# Antibody changes against a Ligilactobacillus ruminis helix-turn-helix protein

The target is a helix-turn-helix domain-containing protein from Ligilactobacillus ruminis: MLNLNELKAERIRRGYSVEGLAQKMGHRKDWIYRRESGQATLGAYEFIEICQAMGCTEEETFSLFARLSHNWDKKGEDNLIHQ

The starting antibody Fv, numbered sequentially along each chain: VH: QVQLQESGPGLVKPSETLSLTCTVSGGSINDIELYWGWIRQPPGKGLEWIGSIYYSGWADYNPSLKSRVTISVDTSKNQFSLKMNSMTAADTAVYYCARAKYIETPTAAGPGFRNIDYWGQGTLVTVSS VL: QSALTQPPSVSGAPGQRVAISCTGSSANILGGNPVHWYQQLPRTAPKLLIYGNSNRPSGVPDRFSGSQSGTSASLVITGLQPEDEADYFCQSWDNESYYAVFGTGTKVTVL

Modelled complex:
């Protein structure tokens, strides 16, 4: 189970609005919202597409995926060591 | 009502490490729209952003200070902290902890932005032998 | 790191209008990032005064207003009061390094 809050946090960190990012990707305004909230499935292709739209490098994309997947392995621990 | 309070030593010797803690009350540090920052102000001078941290531990730093600054968070204590190595007289300043809140713009063309809506009272740190 | 440029001081008599400029670069105000303003009364922490170029938080009098045009932002105080004597800082965001950039600060003196 991916930690979708880390996806929302990175979008906010990079300064993208929900509607602005969805429109940049050619999607309806609720497209990002539904994937950040878990109302729609976030697949690997959609995750990469979002990262590309946010201007993430390949290294940044892998780092963000690690953030999304890390909390799945550590129940009750939400803090990640940041480097 | 949210309040931020700095704690730590007011006097640091040259070359030693500053360690400050900010305690957050009246609200939770665990909020995905909030960033927790450190700012300093040398006496009679302007404000300088040191860095910020998201509650999961992701931090960003002022590039000019990044090599000697570490910001950390302890969600169980509702606290975040600053360590700054290799202190010199030039680092004498009032140090503030702060909350930065993300604000979504109403238009697709406008970026979201962050403003600092709560500041601690500040703590003077003097670097002197 | 570049700071946003403000005049070092402005002054006015009670009831007058004063304006404070804040000039940035392509990495901040020119890049479309909004400007925020902080009031710092003597020996106190800064307090948010204006955010998102022109919005007033609750409790801030309407004699304070903000605007942005081109490479500059402006804070205007109308009906200047003795309690408005303070330092005023603008602030924007650097999108390349993800940190806050502050203005150099302006001391407002009430004559």
């Amino acid at each position: 189970m991916l930690n979708l809050n880390e996806l929302k946090a990175e979008r906010i960190r990079r300064g993208y609005s929900v509607e602005g990012l969805a429109q940049k990707m050619g999607h309806r305004k609720d497209w990002i919202y539904r994937r950040e909230s878990g109302q729609a499935t976030l697949g690997a292709y959609e995750f990469i597409e979002i990262c590309q739209a946010m201007g993430c490098t390949e290294e940044e994309t892998f780092s963000l995926f690690a953030r999304l997947s890390h909390n799945w392995d550590k129940k009750g621990e939400d803090n990640l060591i940041h480097q | 009502q949210v309040q931020l309070q700095e704690s730590g030593p007011g006097l640091v010797k040259p070359s030693e490490t500053l360690s400050l803690t900010c305690t957050v009350s009246g609200g939770s540090i665990n909020d995905i729209e909030l960033y927790w920052g450190w700012i300093r102000q040398p006496p009679g001078k302007g404000l300088e952003w040191i860095g910020s941290i998201y509650y999961s531990g992701w931090a960003d730093y002022n590039p000019s200070l990044k090599s000697r600054v570490t910001i950390s968070v302890d969600t169980s204590k509702n606290q975040f902290s600053l360590k700054m190595n290799s202190m010199t007289a030039a680092d004498t300043a009032v140090y503030y902890c702060a909350r930065a809140k993300y604000i979504e713009t109403p238009t697709a063309a406008g970026p979201g932005f962050r403003n600092i809506d709560y500041w601690g009272q500040g703590t003077l740190v003097t670097v002197s032998s | 790191q570049s700071a946003l440029t403000q005049p070092p001081s402005v002054s006015g008599a009670p009831g007058q209008r004063v304006a404070i400029s804040c000039t940035g670069s392509s990495a901040n105000i020119l890049g479309g990032n909004p400007v925020h303003w902080y009031q710092q009364l003597p020996r106190t922490a800064p307090k948010l005064l204006i955010y998102g170029n022109s919005n007033r938080p609750s409790g801030v009098p309407d004699r304070f207003s903000g605007s942005q045009s081109g490479t500059s932002a402006s804070l205007v105080i109308t009906g200047l009061q003795p309690e408005d004597e303070a330092d005023y800082f603008c602030q924007s965001w650097d999108n390349e390094s993800y940190y806050a950039v502050f203005g150099t600060g302006t001391k407002v003196t009430v004559l």

Every structure and outcome here is a model's prediction, not a laboratory measurement.

## 1. VH G112→A

This CDR-H3 glycine has no assignable contacts, since the starting design cannot be placed reliably on the target. Would alanine strengthen the predicted grip?

Result: No, predicted binding stays roughly where it was. The placement remains uncertain.

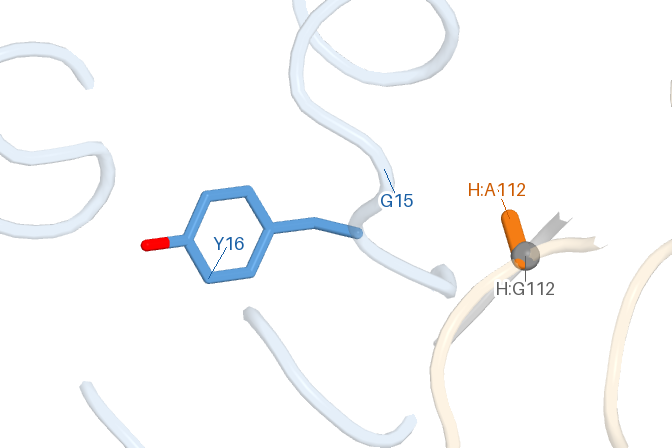
VH G112→A near target G15 and Y16, with the old side chain gray, the new one orange and target residues blue. Throughout, dashed lines are the polar contacts of just the one model drawn; the description keeps to bonds found in a majority of the models.

## 2. VH P111→F + VL N95→R

These positions, in CDR-H3 and CDR-L3, also lack known partners. Is this candidate predicted to bind less or more avidly than the running best?

Result: More avidly in the model, and both changes carry forward. A credible pose emerges, with VH F111 against target G15 and Y16, and VL R95 grazing target R14 and Y16. The new ring may supply a docking surface, but neither change is tested alone.

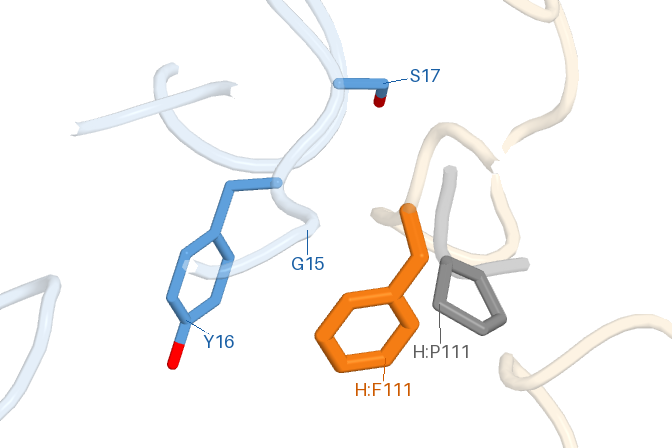
VH P111→F beside target G15, Y16 and S17.

## 3. VH T107→S

This CDR-H3 threonine makes no consistent contact with the target. What is the verdict on serine?

Result: Predicted neutral, so threonine stays. Serine only brushes target S17 and E19, suggesting that the lost methyl matters little.

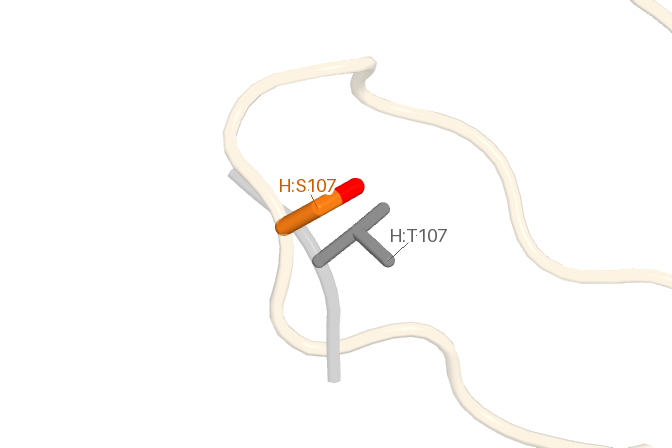
VH T107→S, with no target residue close enough to draw.

## 4. VH Y102→R

This CDR-H3 tyrosine rests on target I12 and hydrogen-bonds to target R11 and the Y16 backbone. What does arginine do to predicted affinity?

Result: It lowers predicted affinity and is dropped. The antibody loses its reliable placement, perhaps because a flexible positive side chain replaces a flat ring beside hydrophobic I12 and positive R11 of the target.

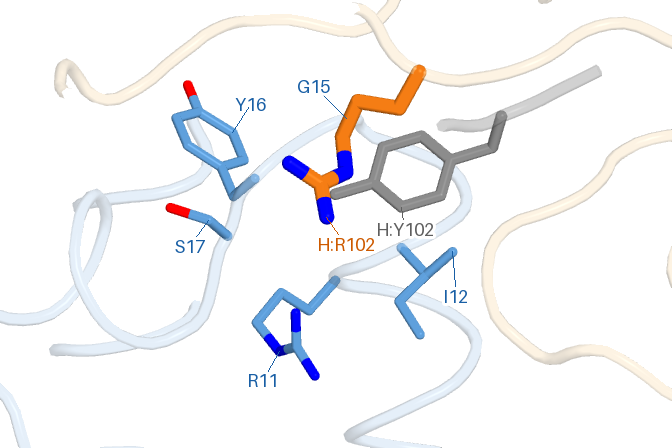
VH Y102→R near target R11, I12 and Y16.

## 5. VH G110→N

This CDR-H3 glycine hydrogen-bonds to target S17 through its backbone. Would asparagine tighten the modelled hold?

Result: No, modelled binding hardly moves, and glycine stays. The backbone-to-backbone bond survives, while VH A109 takes over the other link to target S17. A backbone contact probably gains little from an added side chain.

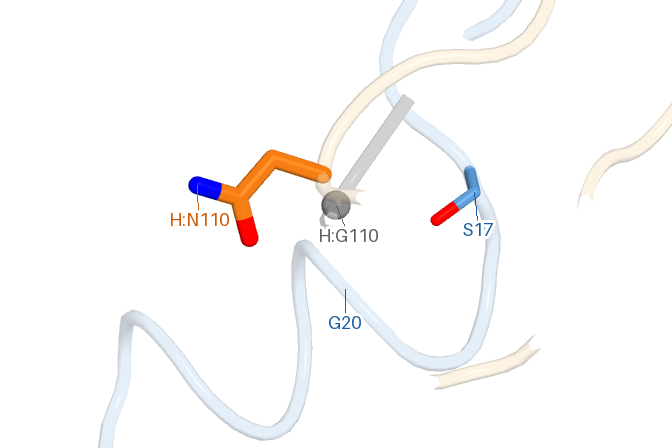
VH G110→N beside target S17 and G20.

## 6. VH W58→N

This CDR-H2 tryptophan lies against target R67. Should we expect less or more avid binding with asparagine?

Result: More avid binding is predicted, making this the running best. Asparagine only skims target E6 and R67, and VH Y35 loses its hydrogen bond to the target A9 backbone. A small polar residue may suit this charged patch, but the contacts do not explain the gain.

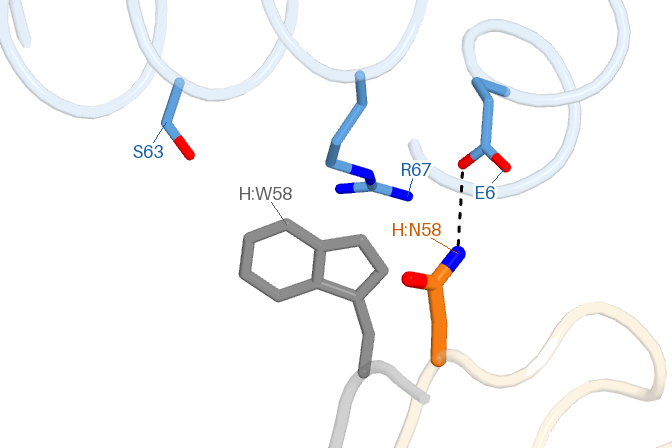
VH W58→N near target E6, S63 and R67.

## 7. VH D60→A + VH E104→F

VH D60 in CDR-H2 sits against target R13 in a salt bridge. VH E104 in CDR-H3 bridges to target R11 and touches target S17. What is the verdict on this pair?

Result: Strongly detrimental in the prediction, so both acids stay. No dependable pose remains. Losing the charge pairing with the target's arginines is the likely cause, though each change's share is unknown.

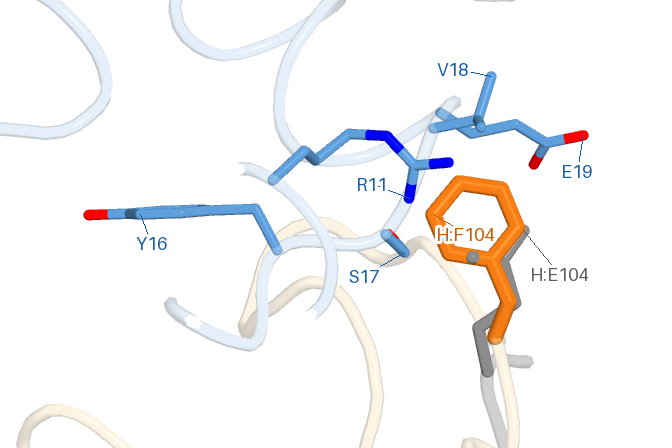
VH E104→F in an overlay with target R11, S17 and V18.

## 8. VH A108→H

This CDR-H3 alanine has no regular partner on the target. How does histidine affect computed affinity?

Result: Computed affinity is about unchanged, and alanine stays. Histidine finds no partner either, so this position probably lies outside the interface.

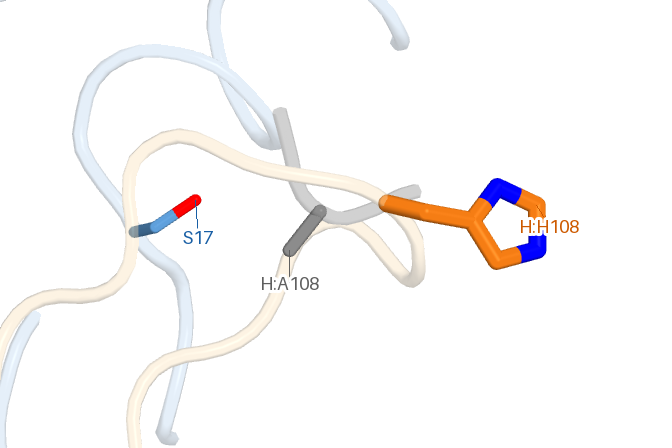
VH A108→H near target S17.

## 9. VH Y54→V + VH Y102→R

VH Y54 in CDR-H2 has no lasting contact at this stage. VH Y102 covers target I12 and G15 and hydrogen-bonds to the target Y16 backbone. Would these changes strengthen the predicted grip?

Result: No, the predicted grip weakens, and neither is kept. The antibody adopts a different pose, with VH V54 on target Q23 and VH R102 against target G26, H27 and R28. Losing the ring at VH 102 may undo the earlier fit, and target R28 probably repels the new arginine.

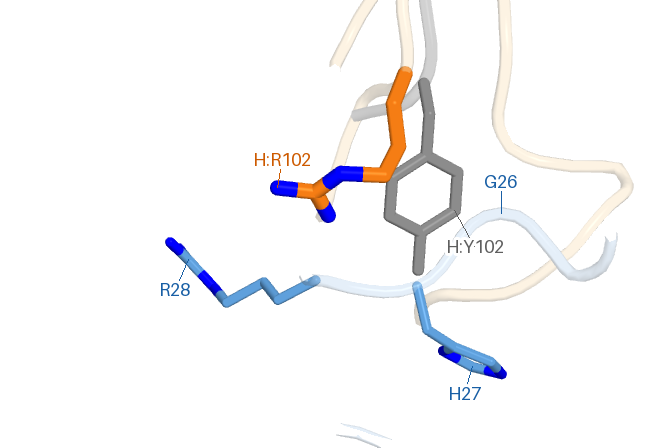
VH Y102→R in an overlay with target G26, H27 and R28.

## 10. VH Y55→D

This CDR-H2 tyrosine just reaches target N5. Does the aspartate candidate bind less or more avidly in the model?

Result: Less avidly, by prediction, so tyrosine stays. Aspartate forms a salt bridge with target R67 but sits near negative target E6. VH E33 gains contact with target K8 and VL Y98 hydrogen-bonds to target R14, while VH I32 leaves target A9. Repulsion and lost packing may outweigh the gains.

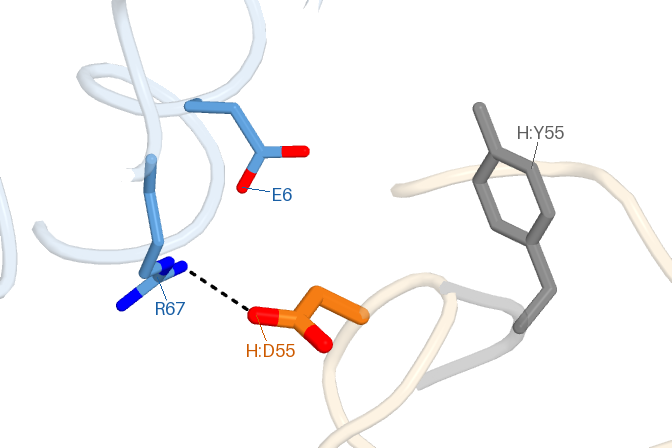
VH Y55→D in an overlay with target E6 and R67.

## 11. VH A108→G + VH G112→L

In CDR-H3, VH A108 has no settled contact, while VH G112 hydrogen-bonds to target G15, backbone to backbone. What is the verdict here?

Result: Predicted to be highly detrimental, and both changes are dropped. The placement becomes uncertain. Leucine may crowd the close backbone approach, although added flexibility at VH 108 could also contribute.

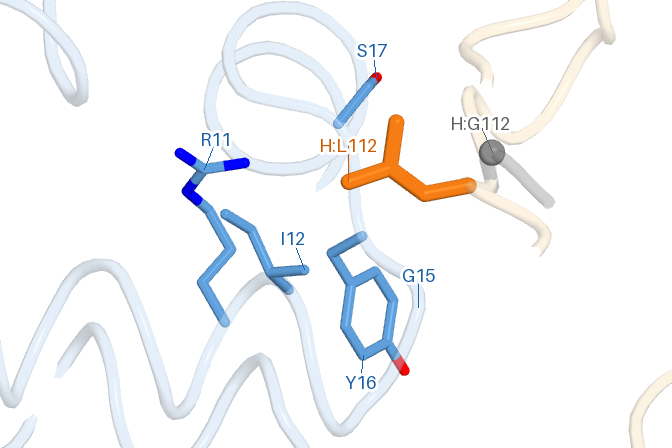
VH G112→L near target I12, G15 and Y16.

## 12. VH Y102→R

With VH N58 now in place, this tyrosine meets target I12, G15 and the Y16 backbone. What does arginine alone do to expected affinity?

Result: Expected affinity falls sharply, and the change is discarded. No trustworthy pose remains. Every candidate with arginine here has fared worse, suggesting that the site prefers an uncharged ring.

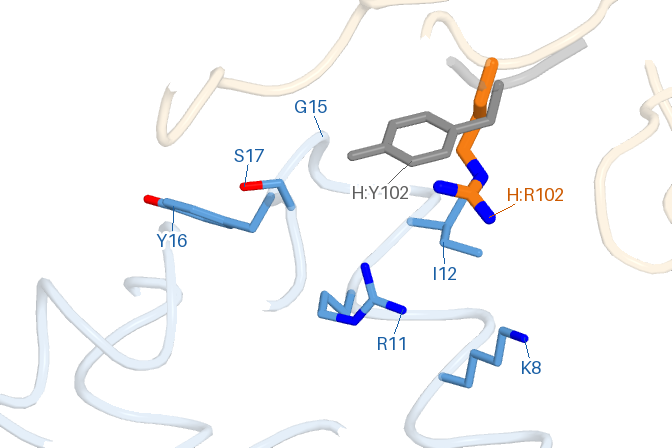
VH Y102→R in an overlay with target R11, I12 and G15.

## 13. VH Y102→F

The same tyrosine lies over target I12 and G15 and bonds to the target Y16 backbone. Would removing its hydroxyl strengthen the modelled grip?

Result: Yes, modelled binding strengthens, and this becomes the running best. Phenylalanine loses the hydrogen bond but rests on target I12, G15 and S17. VH Y35 shifts from target I12 to R13, and VH E104 stops packing against target S17. The ring, rather than the hydroxyl, appears to be what matters.

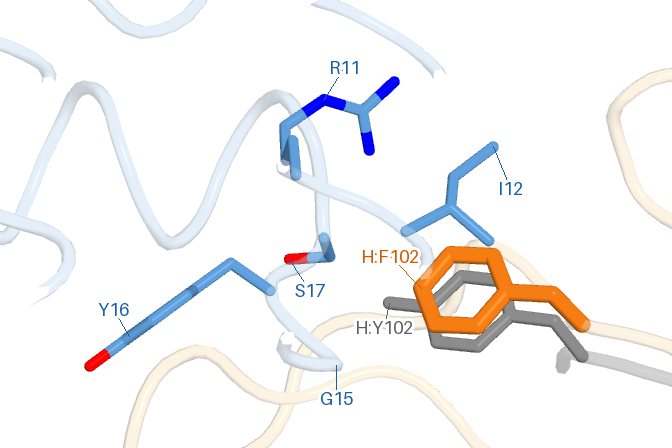
VH Y102→F beside target I12, G15 and S17.

## 14. VH I32→V + VH R114→H

VH I32 in CDR-H1 nestles against target N5, K8 and A9. VH R114 in CDR-H3 hydrogen-bonds to the target I12 backbone. Is this candidate predicted to bind less or more avidly?

Result: More avidly in the prediction, and both changes carry forward. Valine keeps the same partners, while histidine trades the hydrogen bond for packing against target I12. VH E33 gains contact with target K8, and VH F111 loses target G15. Shorter side chains may fit the helix more snugly, but their contributions cannot be separated.

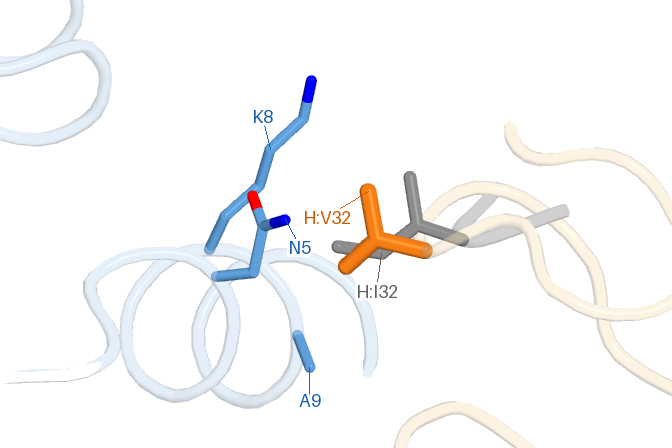
VH I32→V beside target N5, K8 and A9.

## 15. VH A108→P + VH A109→S

Neither CDR-H3 alanine consistently touches the target. What is the verdict on proline and serine?

Result: Neutral in the model, so the alanines stay. Neither replacement engages the target, which probably explains why added rigidity and polarity matter little.

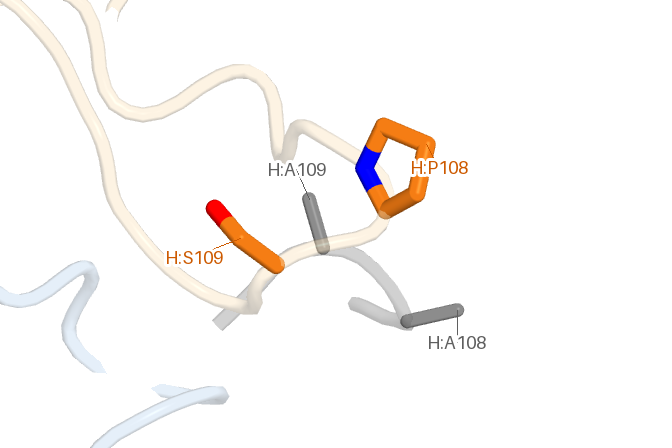
VH A108→P + VH A109→S in an overlay, with no target residue close enough to draw.

## 16. VH Y54→F + VL Y98→I

VH Y54 now leans on target R13 and hydrogen-bonds to it. VL Y98 in CDR-L3 spans target R13 and R14. What do these changes do to predicted affinity?

Result: They lower predicted affinity, and both tyrosines stay. Both replacements touch target R13, but the hydrogen bond and the target R14 contact disappear. VH Y35 also leaves target R13, and VH Y55 loses its bond to target N5 and its packing against target E6. Either change could underlie this wider loosening.

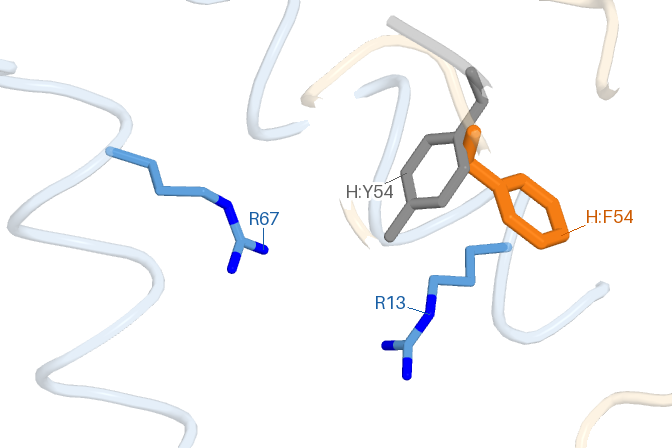
VH Y54→F near target R13 and R67.

## 17. VH Y35→R + VH S56→D

VH Y35 in CDR-H1 rests against target R13, and VH S56 in CDR-H2 hydrogen-bonds to target E6. Would these charged replacements strengthen the computed grip?

Result: No, the computed grip weakens, and neither is kept. Aspartate forms a salt bridge with target R13, while arginine finds no stable partner. VH Y55 switches its hydrogen bond from target N5 to E6, and VH F111 regains target G15. However, VH V32 leaves target N5 and VH Y54 loses its bond to target R13. The new bridge apparently cannot repay the disrupted contacts.

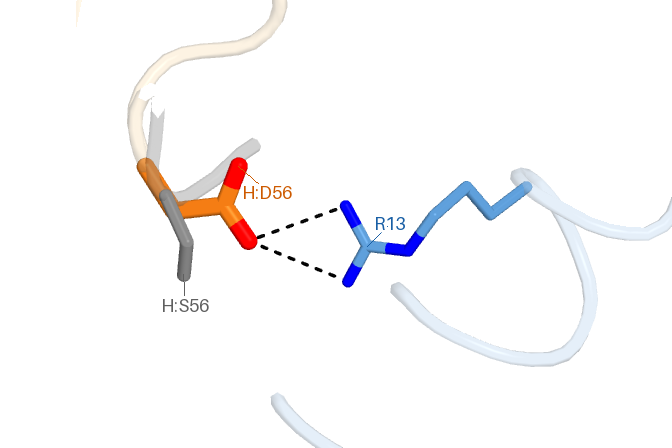
VH S56→D in an overlay with target R13.

## Which design is best overall?

Candidate 14 is predicted to be far better than the start and has a confidently modelled interface. It carries VH I32→V + VH W58→N + VH Y102→F + VH P111→F + VH R114→H + VL N95→R.

Its sequence: VH: QVQLQESGPGLVKPSETLSLTCTVSGGSINDVELYWGWIRQPPGKGLEWIGSIYYSGNADYNPSLKSRVTISVDTSKNQFSLKMNSMTAADTAVYYCARAKFIETPTAAGFGFHNIDYWGQGTLVTVSS VL: QSALTQPPSVSGAPGQRVAISCTGSSANILGGNPVHWYQQLPRTAPKLLIYGNSNRPSGVPDRFSGSQSGTSASLVITGLQPEDEADYFCQSWDRESYYAVFGTGTKVTVL

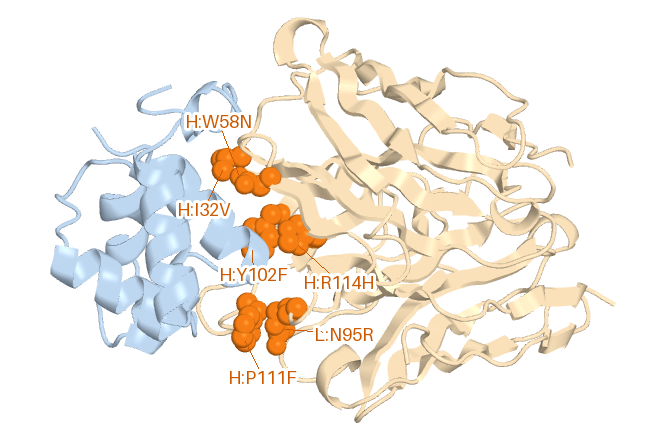
The final complex, with the target pale blue, the binder pale orange and side chains that differ from the start as orange spheres.

## What does this target want from a binder?

The predictions favor rings over target I12 and the adjoining loop. VH F102 covers target I12 and G15, VH H114 meets target I12, and VH F111 lies on target Y16. VH G110 and G112 bond through their backbones to target S17 and G15, with asparagine tolerated at VH 110.

They also favor acids facing the target's positive residues: VH E33 with K8, VH E104 with R11 and VH D60 with R13. Tyrosines at VH 35, VH 54 and VL 98 surround target R13, while compact VH V32, aromatic VH Y55 and polar VH S56 line the target helix from N5 to A9.

The modelled outcomes argue against arginine at VH 102, aspartate at VH 55 and tryptophan at VH 58. Paired changes also caution against removing the salt-bridging acids, replacing the tyrosines around target R13 or adding bulk at VH 112. Changes confined to VH 107–109 make little predicted difference.